The target is a fatty acid desaturase from Vibrio maritimus, or possibly one domain of it. The site is mostly helical, taking in the loop at the start of the chain, the helix that follows and a helical stretch farther along. The binder is an antibody Fv.

Target sequence: MKRVSAYRIEKARLQQTMANAKDRIFKLPNAEQIQTTLEQELQQLLAKLTEYDEVRSQLIDSAKSSVKEKYELALLRVKLEQLDISLKEQKKRWNAMVSNPRLAIA

Starting design: VH: EVQLVESGGGLVQPGGSLRLSCAASGFTFSDYFMSWVRQAPGKGLEWVATITQGGDDKYYLDSVKGRFTISRDSSKNTLYLQMNSLRAEDTAVYYCAPDDDYGFAYWGQGTLVTVSS VL: DIQMTQSPSSLSASVGDRVTITCKASQNIFKELAWYQQKPGKAPKTLIYLASKLHTGVPSRFSGSGSGTDFTLTISSLQPEDFATYFCLQTFWIVYTFGQGTKVEIK

All structures and binding outcomes here are computed, not measured. Numbering runs sequentially along each chain. Binder residues are marked VH or VL, and unmarked residues belong to the target. Each variant is built on, and compared with, the best design so far, called the working design.

The first variant carries D to E at position 31 and F to M at position 33 of VH, with W to E at position 93 and I to T at position 94 of VL. VH D31 pairs with R3, VH F33 covers V4, R8, I9 and A12, VL W93 lies against Q15, L42, Q43 and L46, and VL I94 touches A12 and Q15. Predicted binding comes out weaker, so the starting design stays. No reliable pose emerges, but giving up two aromatic rings plausibly costs packing.

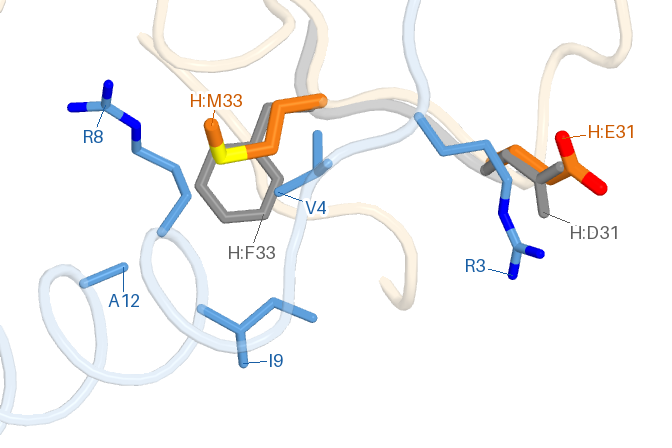
VH F to M at position 33 and D to E at position 31 are laid onto the earlier pose near R3, V4, R8, I9 and A12, with old side chains gray, new ones orange and target residues blue. Here and below, any dashes link polar atoms that lie close in one sampled model; the discussion ignores those that don't recur across predictions.

In VH CDR-H3, the next edits are D to S at position 99 and D to N at position 100. The first aspartate grazes V4, and the second grazes M1, K2, V4 and R8. The pair is likely detrimental to binding and is dropped. The complex cannot be placed with confidence, though losing negative charge beside a basic segment may matter.

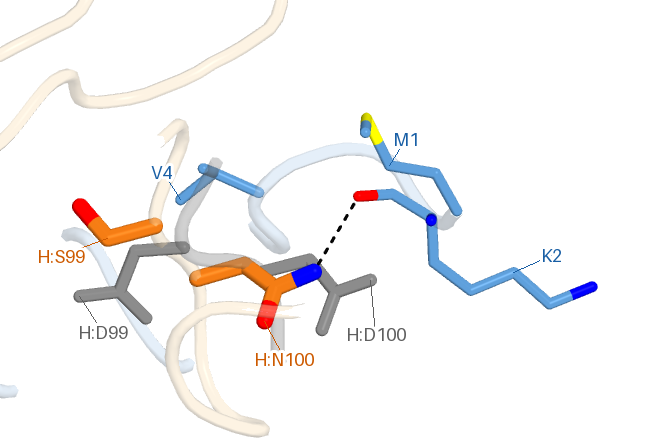
VH D to S at position 99 and D to N at position 100 are shown with M1, K2 and V4.

Another variant joins T to W at position 50 of VH with E to R at position 32 of VL. VH T50 has no lasting contact, while VL E32 hydrogen-bonds to Y7 and forms salt bridges with R8 and K11. The computed binding call is a large gain, and this becomes the working design. VH W50 packs on A12, VL R32 pairs with E54, and VH D101 trades a hydrogen bond to S5 for a salt bridge with K11. A large ring over a small alanine and a new arrangement of charges could both contribute.

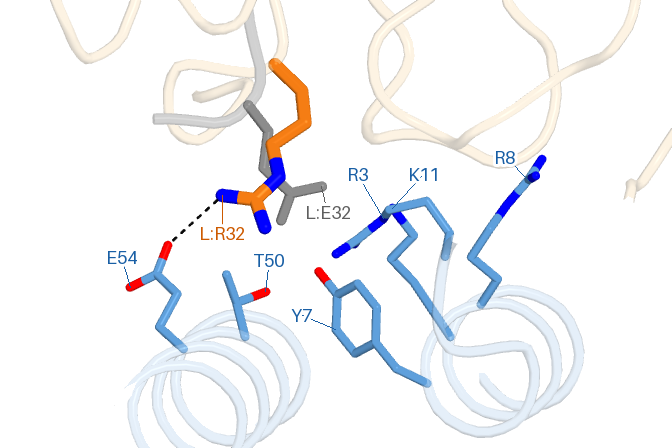
VL E to R at position 32 is shown with Y7, R8, K11, T50 and E54.

Next come P to L at position 98 and D to G at position 100 of VH, with F to Y at position 30 and F to S at position 92 of VL. VH P98 rests on M1, VH D100 skims M1 and R8, VL F30 packs on A47, and VL F92 contacts K11 and L46. The modelled grip loosens sharply, and the edits are discarded. With no dependable pose, altered CDR-H3 shape and lost aromatic packing are only candidate causes.

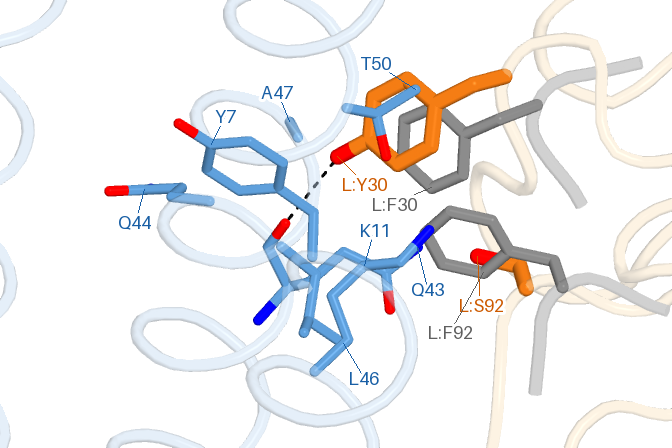
VL F to S at position 92 and F to Y at position 30 are shown with K11, L46, A47 and T50.

In VH, Y to D at position 32 accompanies D to L at position 99. The tyrosine packs on M1, and the aspartate now holds R8 through a salt bridge and a backbone hydrogen bond. It would seem that these edits leave predicted affinity much lower, and neither is kept. The pose is unresolved, but aspartate is a poor partner for methionine, and leucine cannot pair with arginine's charge.

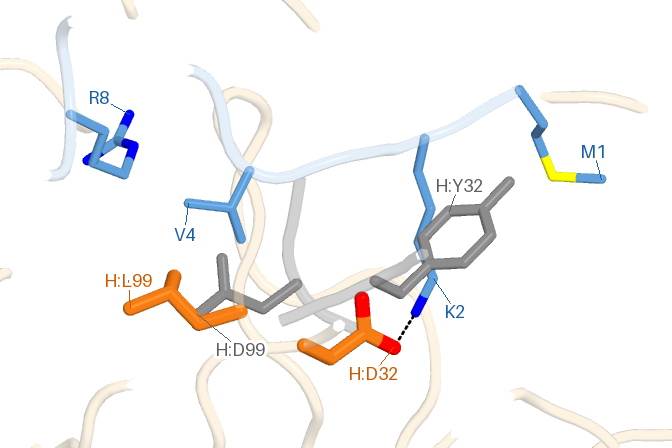
VH Y to D at position 32 and D to L at position 99 are shown with M1, K2, V4 and R8.

The following variant has F to W at position 33, Y to Q at position 59 and D to W at position 99 of VH, plus R to K at position 32 of VL. VH F33 packs on R8 and I9, VH Y59 packs on A12 and Q16, VH D99 pairs with R8, and VL R32 pairs with E54. The predicted effect on binding is a steep reduction, so the working design stands. No trustworthy structure results, although two tryptophans might crowd R8 while removing an acidic partner.

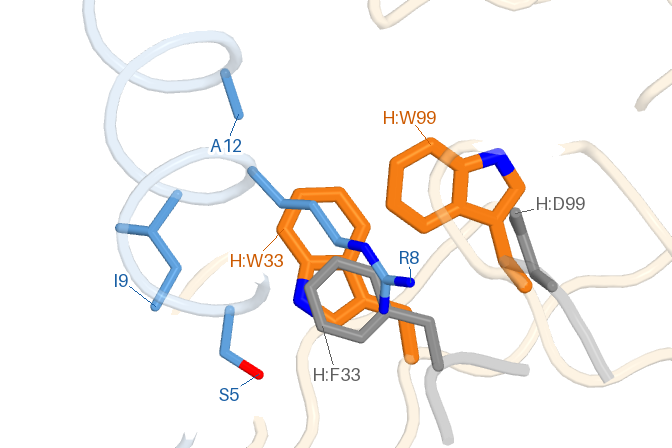
VH F to W at position 33 and D to W at position 99 are shown with S5, R8, I9 and A12.

D to S at position 101 of VH is then tried with F to L at position 92 of VL. The aspartate bridges R8 and K11, and the phenylalanine packs on K11 and L46. Computed binding comes out far weaker, and the pair is set aside. No pose is secure enough to show why, but both replacements are smaller and may leave gaps around K11.

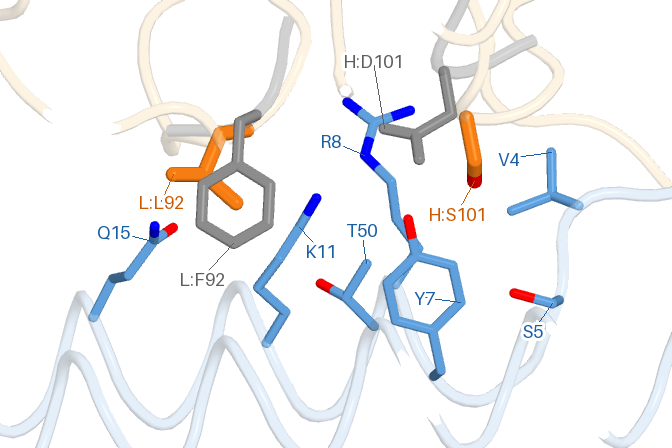
VH D to S at position 101 and VL F to L at position 92 are shown with Y7, R8, K11 and T50.

A further variant combines W to I at position 50, Q to T at position 53 and A to F at position 105 of VH with R to Y at position 32 of VL. VH W50 covers A12 and VL R32 pairs with E54, while the other two have no regular contact. The set is likely detrimental to binding and goes no further. The pose shifts, VH I50 only brushes R8, and VL Y32 meets T50 and D53. The new contacts apparently fail to repay the loss of those at A12 and E54.

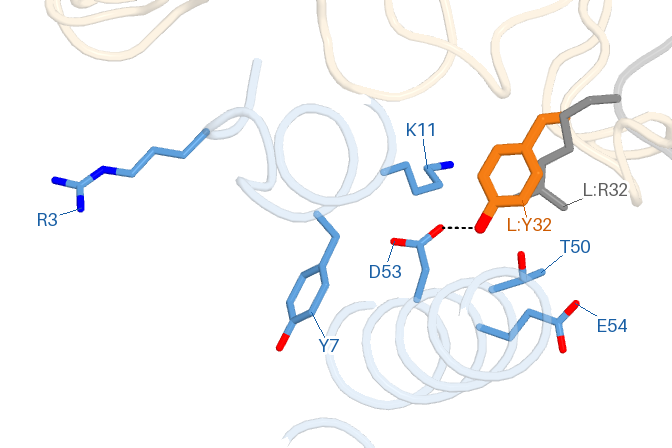
VL R to Y at position 32 is shown with K11, T50, D53 and E54.

D to N at position 101 of VH comes with I to Y at position 94 of VL. The aspartate pairs with R8 and K11, and the isoleucine packs on A12 and Q15. The modelled binding call is essentially no change, so the working design remains. VH N101 still packs on R8 without the salt bridges, and VL Y94 extends to Q16 and A19. Either the added packing offsets the lost charge, or that charge matters little.

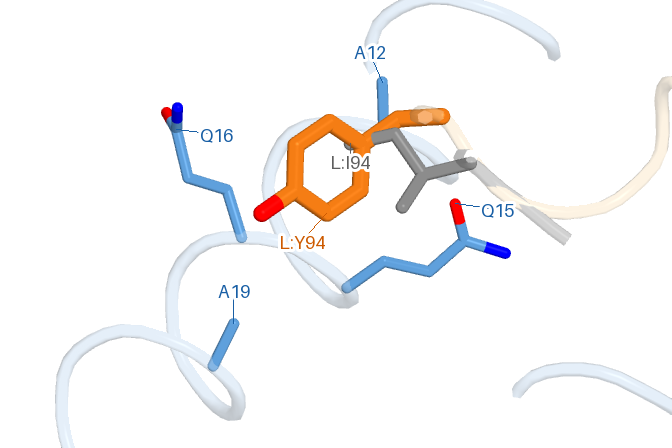
VL I to Y at position 94 is shown with A12, Q15, Q16 and A19.

In VL, F to K at position 30 is paired with Y to P at position 96. The phenylalanine lies on A47, and the tyrosine hydrogen-bonds to R8. The predicted grip loosens greatly, and both edits are abandoned. The binding arrangement is uncertain, but lysine lacks a flat nonpolar face and proline cannot supply the tyrosine's hydrogen bond.

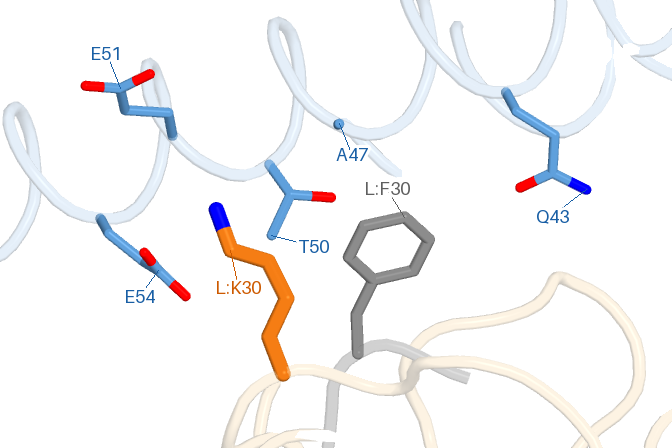
VL F to K at position 30 is shown with A47, T50, E51 and E54.

F to K at position 30 of VL returns, now with R to E at position 32. The old residues contact A47 and E54, respectively. Predicted affinity would seem to end up much lower, and the variant is dropped. No convincing pose is found. Glutamate might repel E54, though the lysine shared with the previous variant is also suspect.

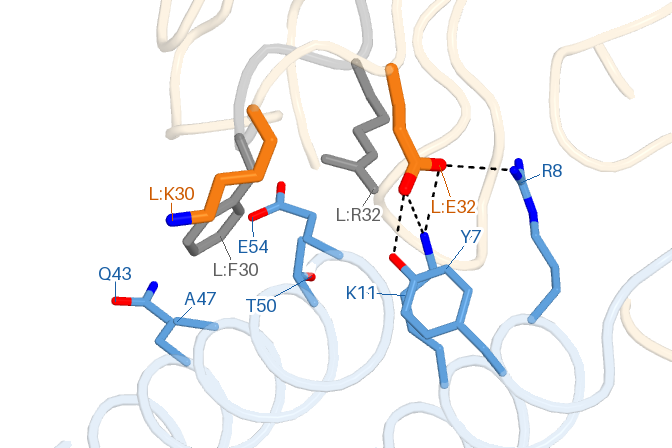
VL F to K at position 30 and R to E at position 32 are shown with R8, K11, A47 and E54.

Back in VH, D to S at position 99 joins D to E at position 100. The first aspartate pairs with R8, and the second lightly touches M1 and R8. The computed effect on binding is a large reduction, and neither edit is retained. There is no firm pose to inspect, but keeping an acid next door does not rescue the variant, which suggests that R8 needs its partner at VH position 99 itself.

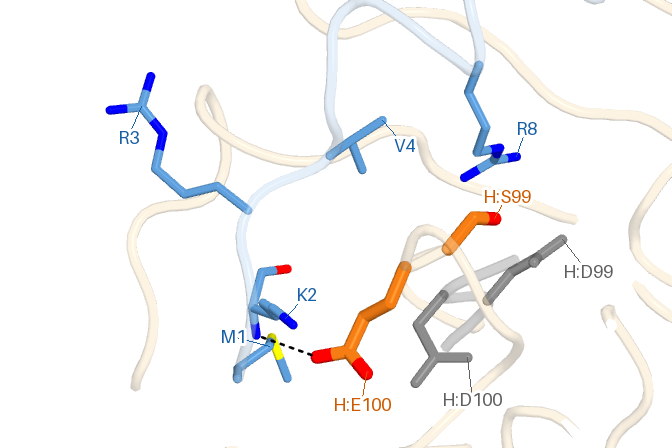
VH D to S at position 99 and D to E at position 100 are shown with M1, K2, V4 and R8.

Another VH pair is D to S at position 57 and D to L at position 100. VH D57 forms a salt bridge with R13, while VH D100 only grazes M1 and R8. Modelled binding comes out stronger, making this the working design. VH S57 just reaches Q16, VH L100 packs on M1, and VH Y32 gains a hydrogen bond to the M1 backbone, although VH D101 lets go of K11. Leucine plausibly suits methionine better than aspartate does, but the serine may share the credit.

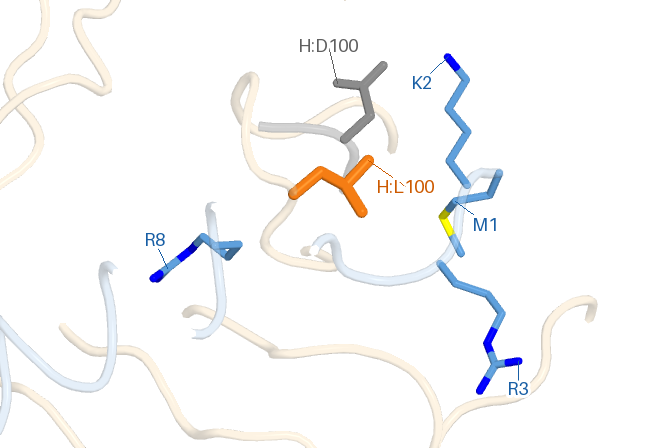
VH D to L at position 100 is shown with M1, K2, R3 and R8.

In VL, F to L at position 30 is tried with F to W at position 92. Both rings pack on A47 and T50, and VL F92 also reaches L46 and K11. The combination is likely very detrimental to binding and is not adopted. VL L30 keeps the same partners, VL W92 loses T50, and VH W50 loses a hydrogen bond to Q15. These modest changes do not explain so large a drop.

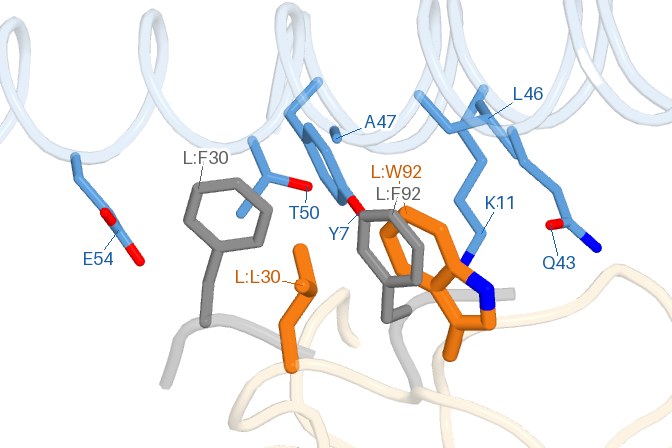
VL F to L at position 30 and F to W at position 92 are shown with K11, L46, A47 and T50.

F to W at position 92 of VL is next combined with Y to I at position 32 of VH. The phenylalanine covers L46, A47 and T50, while the tyrosine packs on M1, K2 and R3 and bonds to the M1 backbone. The predicted binding call is about even, leaving the working design in place. VL W92 adds Q43 and a hydrogen bond to T50, and VH I32 retains packing on M1 and R3. Tryptophan thus appears tolerable here, casting suspicion on VL L30 in the previous variant.

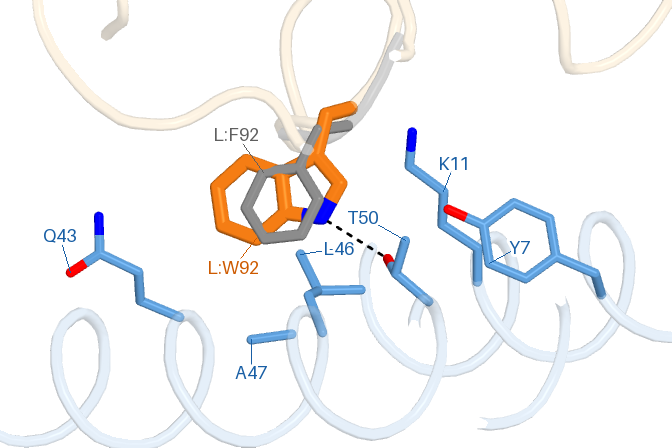
VL F to W at position 92 is shown with Q43, L46, A47 and T50.

F to L at position 30 of VL then accompanies V to P at position 95. The phenylalanine rests on A47 and T50, and the valine has no persistent contact. The computed grip loosens, so this pair is left behind. VL L30 touches the same residues and VL P95 makes no stable contact, but VH W50 and VH Y59 lose Q15. The ring at VL position 30 may help seat the whole Fv.

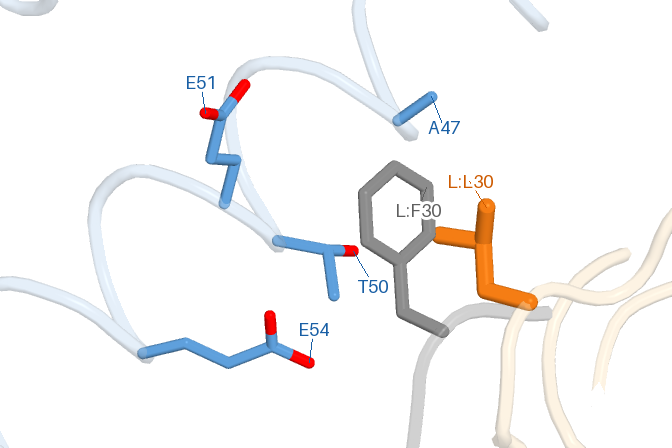
VL F to L at position 30 is shown with A47, T50, E51 and E54.

Y to S at position 59 of VH is tested with F to T at position 92 of VL. The tyrosine packs on Q15 and A19, and the phenylalanine on L46, A47 and T50. These edits would seem to leave modelled affinity far lower and are discarded. VH S59 loses steady contact, VL T92 packs only on T50, and salt bridges to K22 and D23 disappear. Short polar side chains probably cannot cover these helical surfaces.

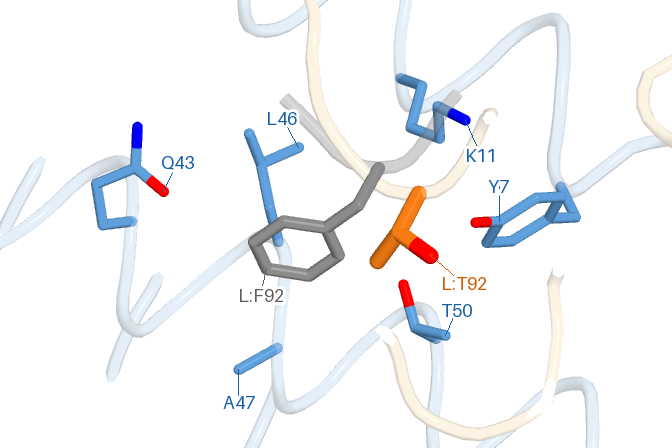
VL F to T at position 92 is shown with K11, L46, A47 and T50.

Y to I at position 32 of VH and F to W at position 92 of VL reappear with two more VL edits, I to L at position 94 and V to P at position 95. VH Y32 covers M1, K2 and R3, VL F92 covers L46, A47 and T50, VL I94 touches Q15, M18 and L42, and VL V95 has no lasting contact. The predicted effect on binding is an improvement, and all four are kept. VH I32 packs on M1, VL W92 bonds to Q43 while covering L46 and A47, VL L94 packs on Q15, and VH D101 regains K11. Since the first two edits were neutral together, the added pair seems to tip the balance, perhaps by reshaping CDR-L3.

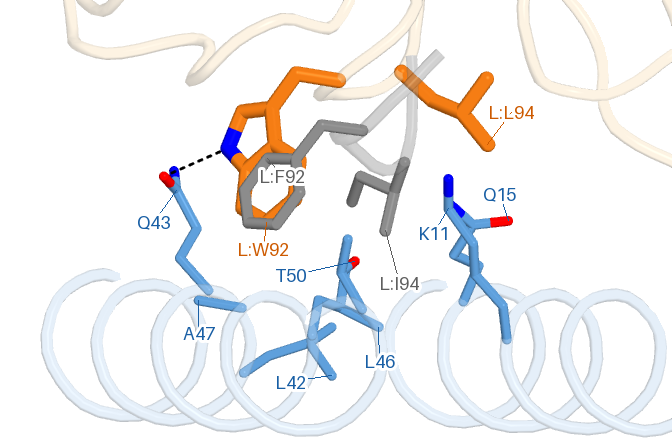
VL F to W at position 92 and I to L at position 94 are shown with Q15, L42, Q43, L46 and A47.

This variant is the best overall. It is predicted to bind far better than the starting design, with moderate confidence in the modelled interface.

Final design: VH: EVQLVESGGGLVQPGGSLRLSCAASGFTFSDIFMSWVRQAPGKGLEWVAWITQGGDSKYYLDSVKGRFTISRDSSKNTLYLQMNSLRAEDTAVYYCAPDLDYGFAYWGQGTLVTVSS VL: DIQMTQSPSSLSASVGDRVTITCKASQNIFKRLAWYQQKPGKAPKTLIYLASKLHTGVPSRFSGSGSGTDFTLTISSLQPEDFATYFCLQTWWLPYTFGQGTKVEIK

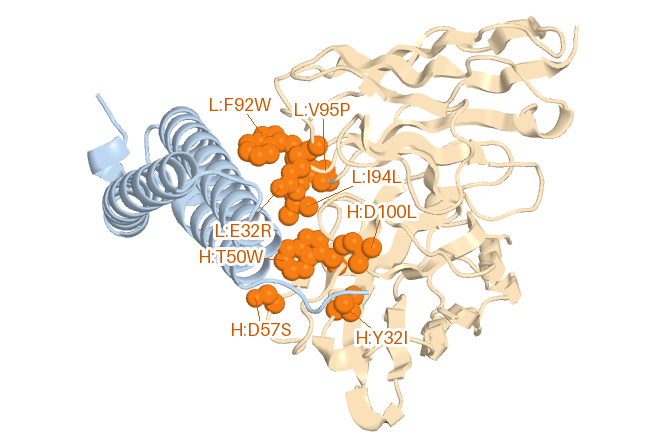
The whole final complex is shown with the target pale blue, the binder pale orange and the side chains that differ from the start as orange spheres.

The predictions favor nonpolar cover at both ends of this site and polar partners between them, although no edit is tested alone. M1 suits a hydrophobic cluster of VH F27, I32, P98, L100 and Y106, with VH D31 pairing with R3 nearby. R8 is best served by aspartate at VH position 99, backed by VH D101 and VL Y96, though asparagine at VH position 101 is tolerated alongside VL Y94. The first helix favors aromatic rings at VH positions 33, 50 and 59, and the surface from L42 to A47 favors them at VL positions 30, 92 and 93. Arginine is the preferred residue at VL position 32, even though it finishes bonded to Y7 and close to the like charge of K11. The changes to avoid, on these predictions, are removing the acid at VH position 99, placing an acid at VH position 32, replacing VL F30, and exchanging the rings that cover the helices for smaller or charged side chains.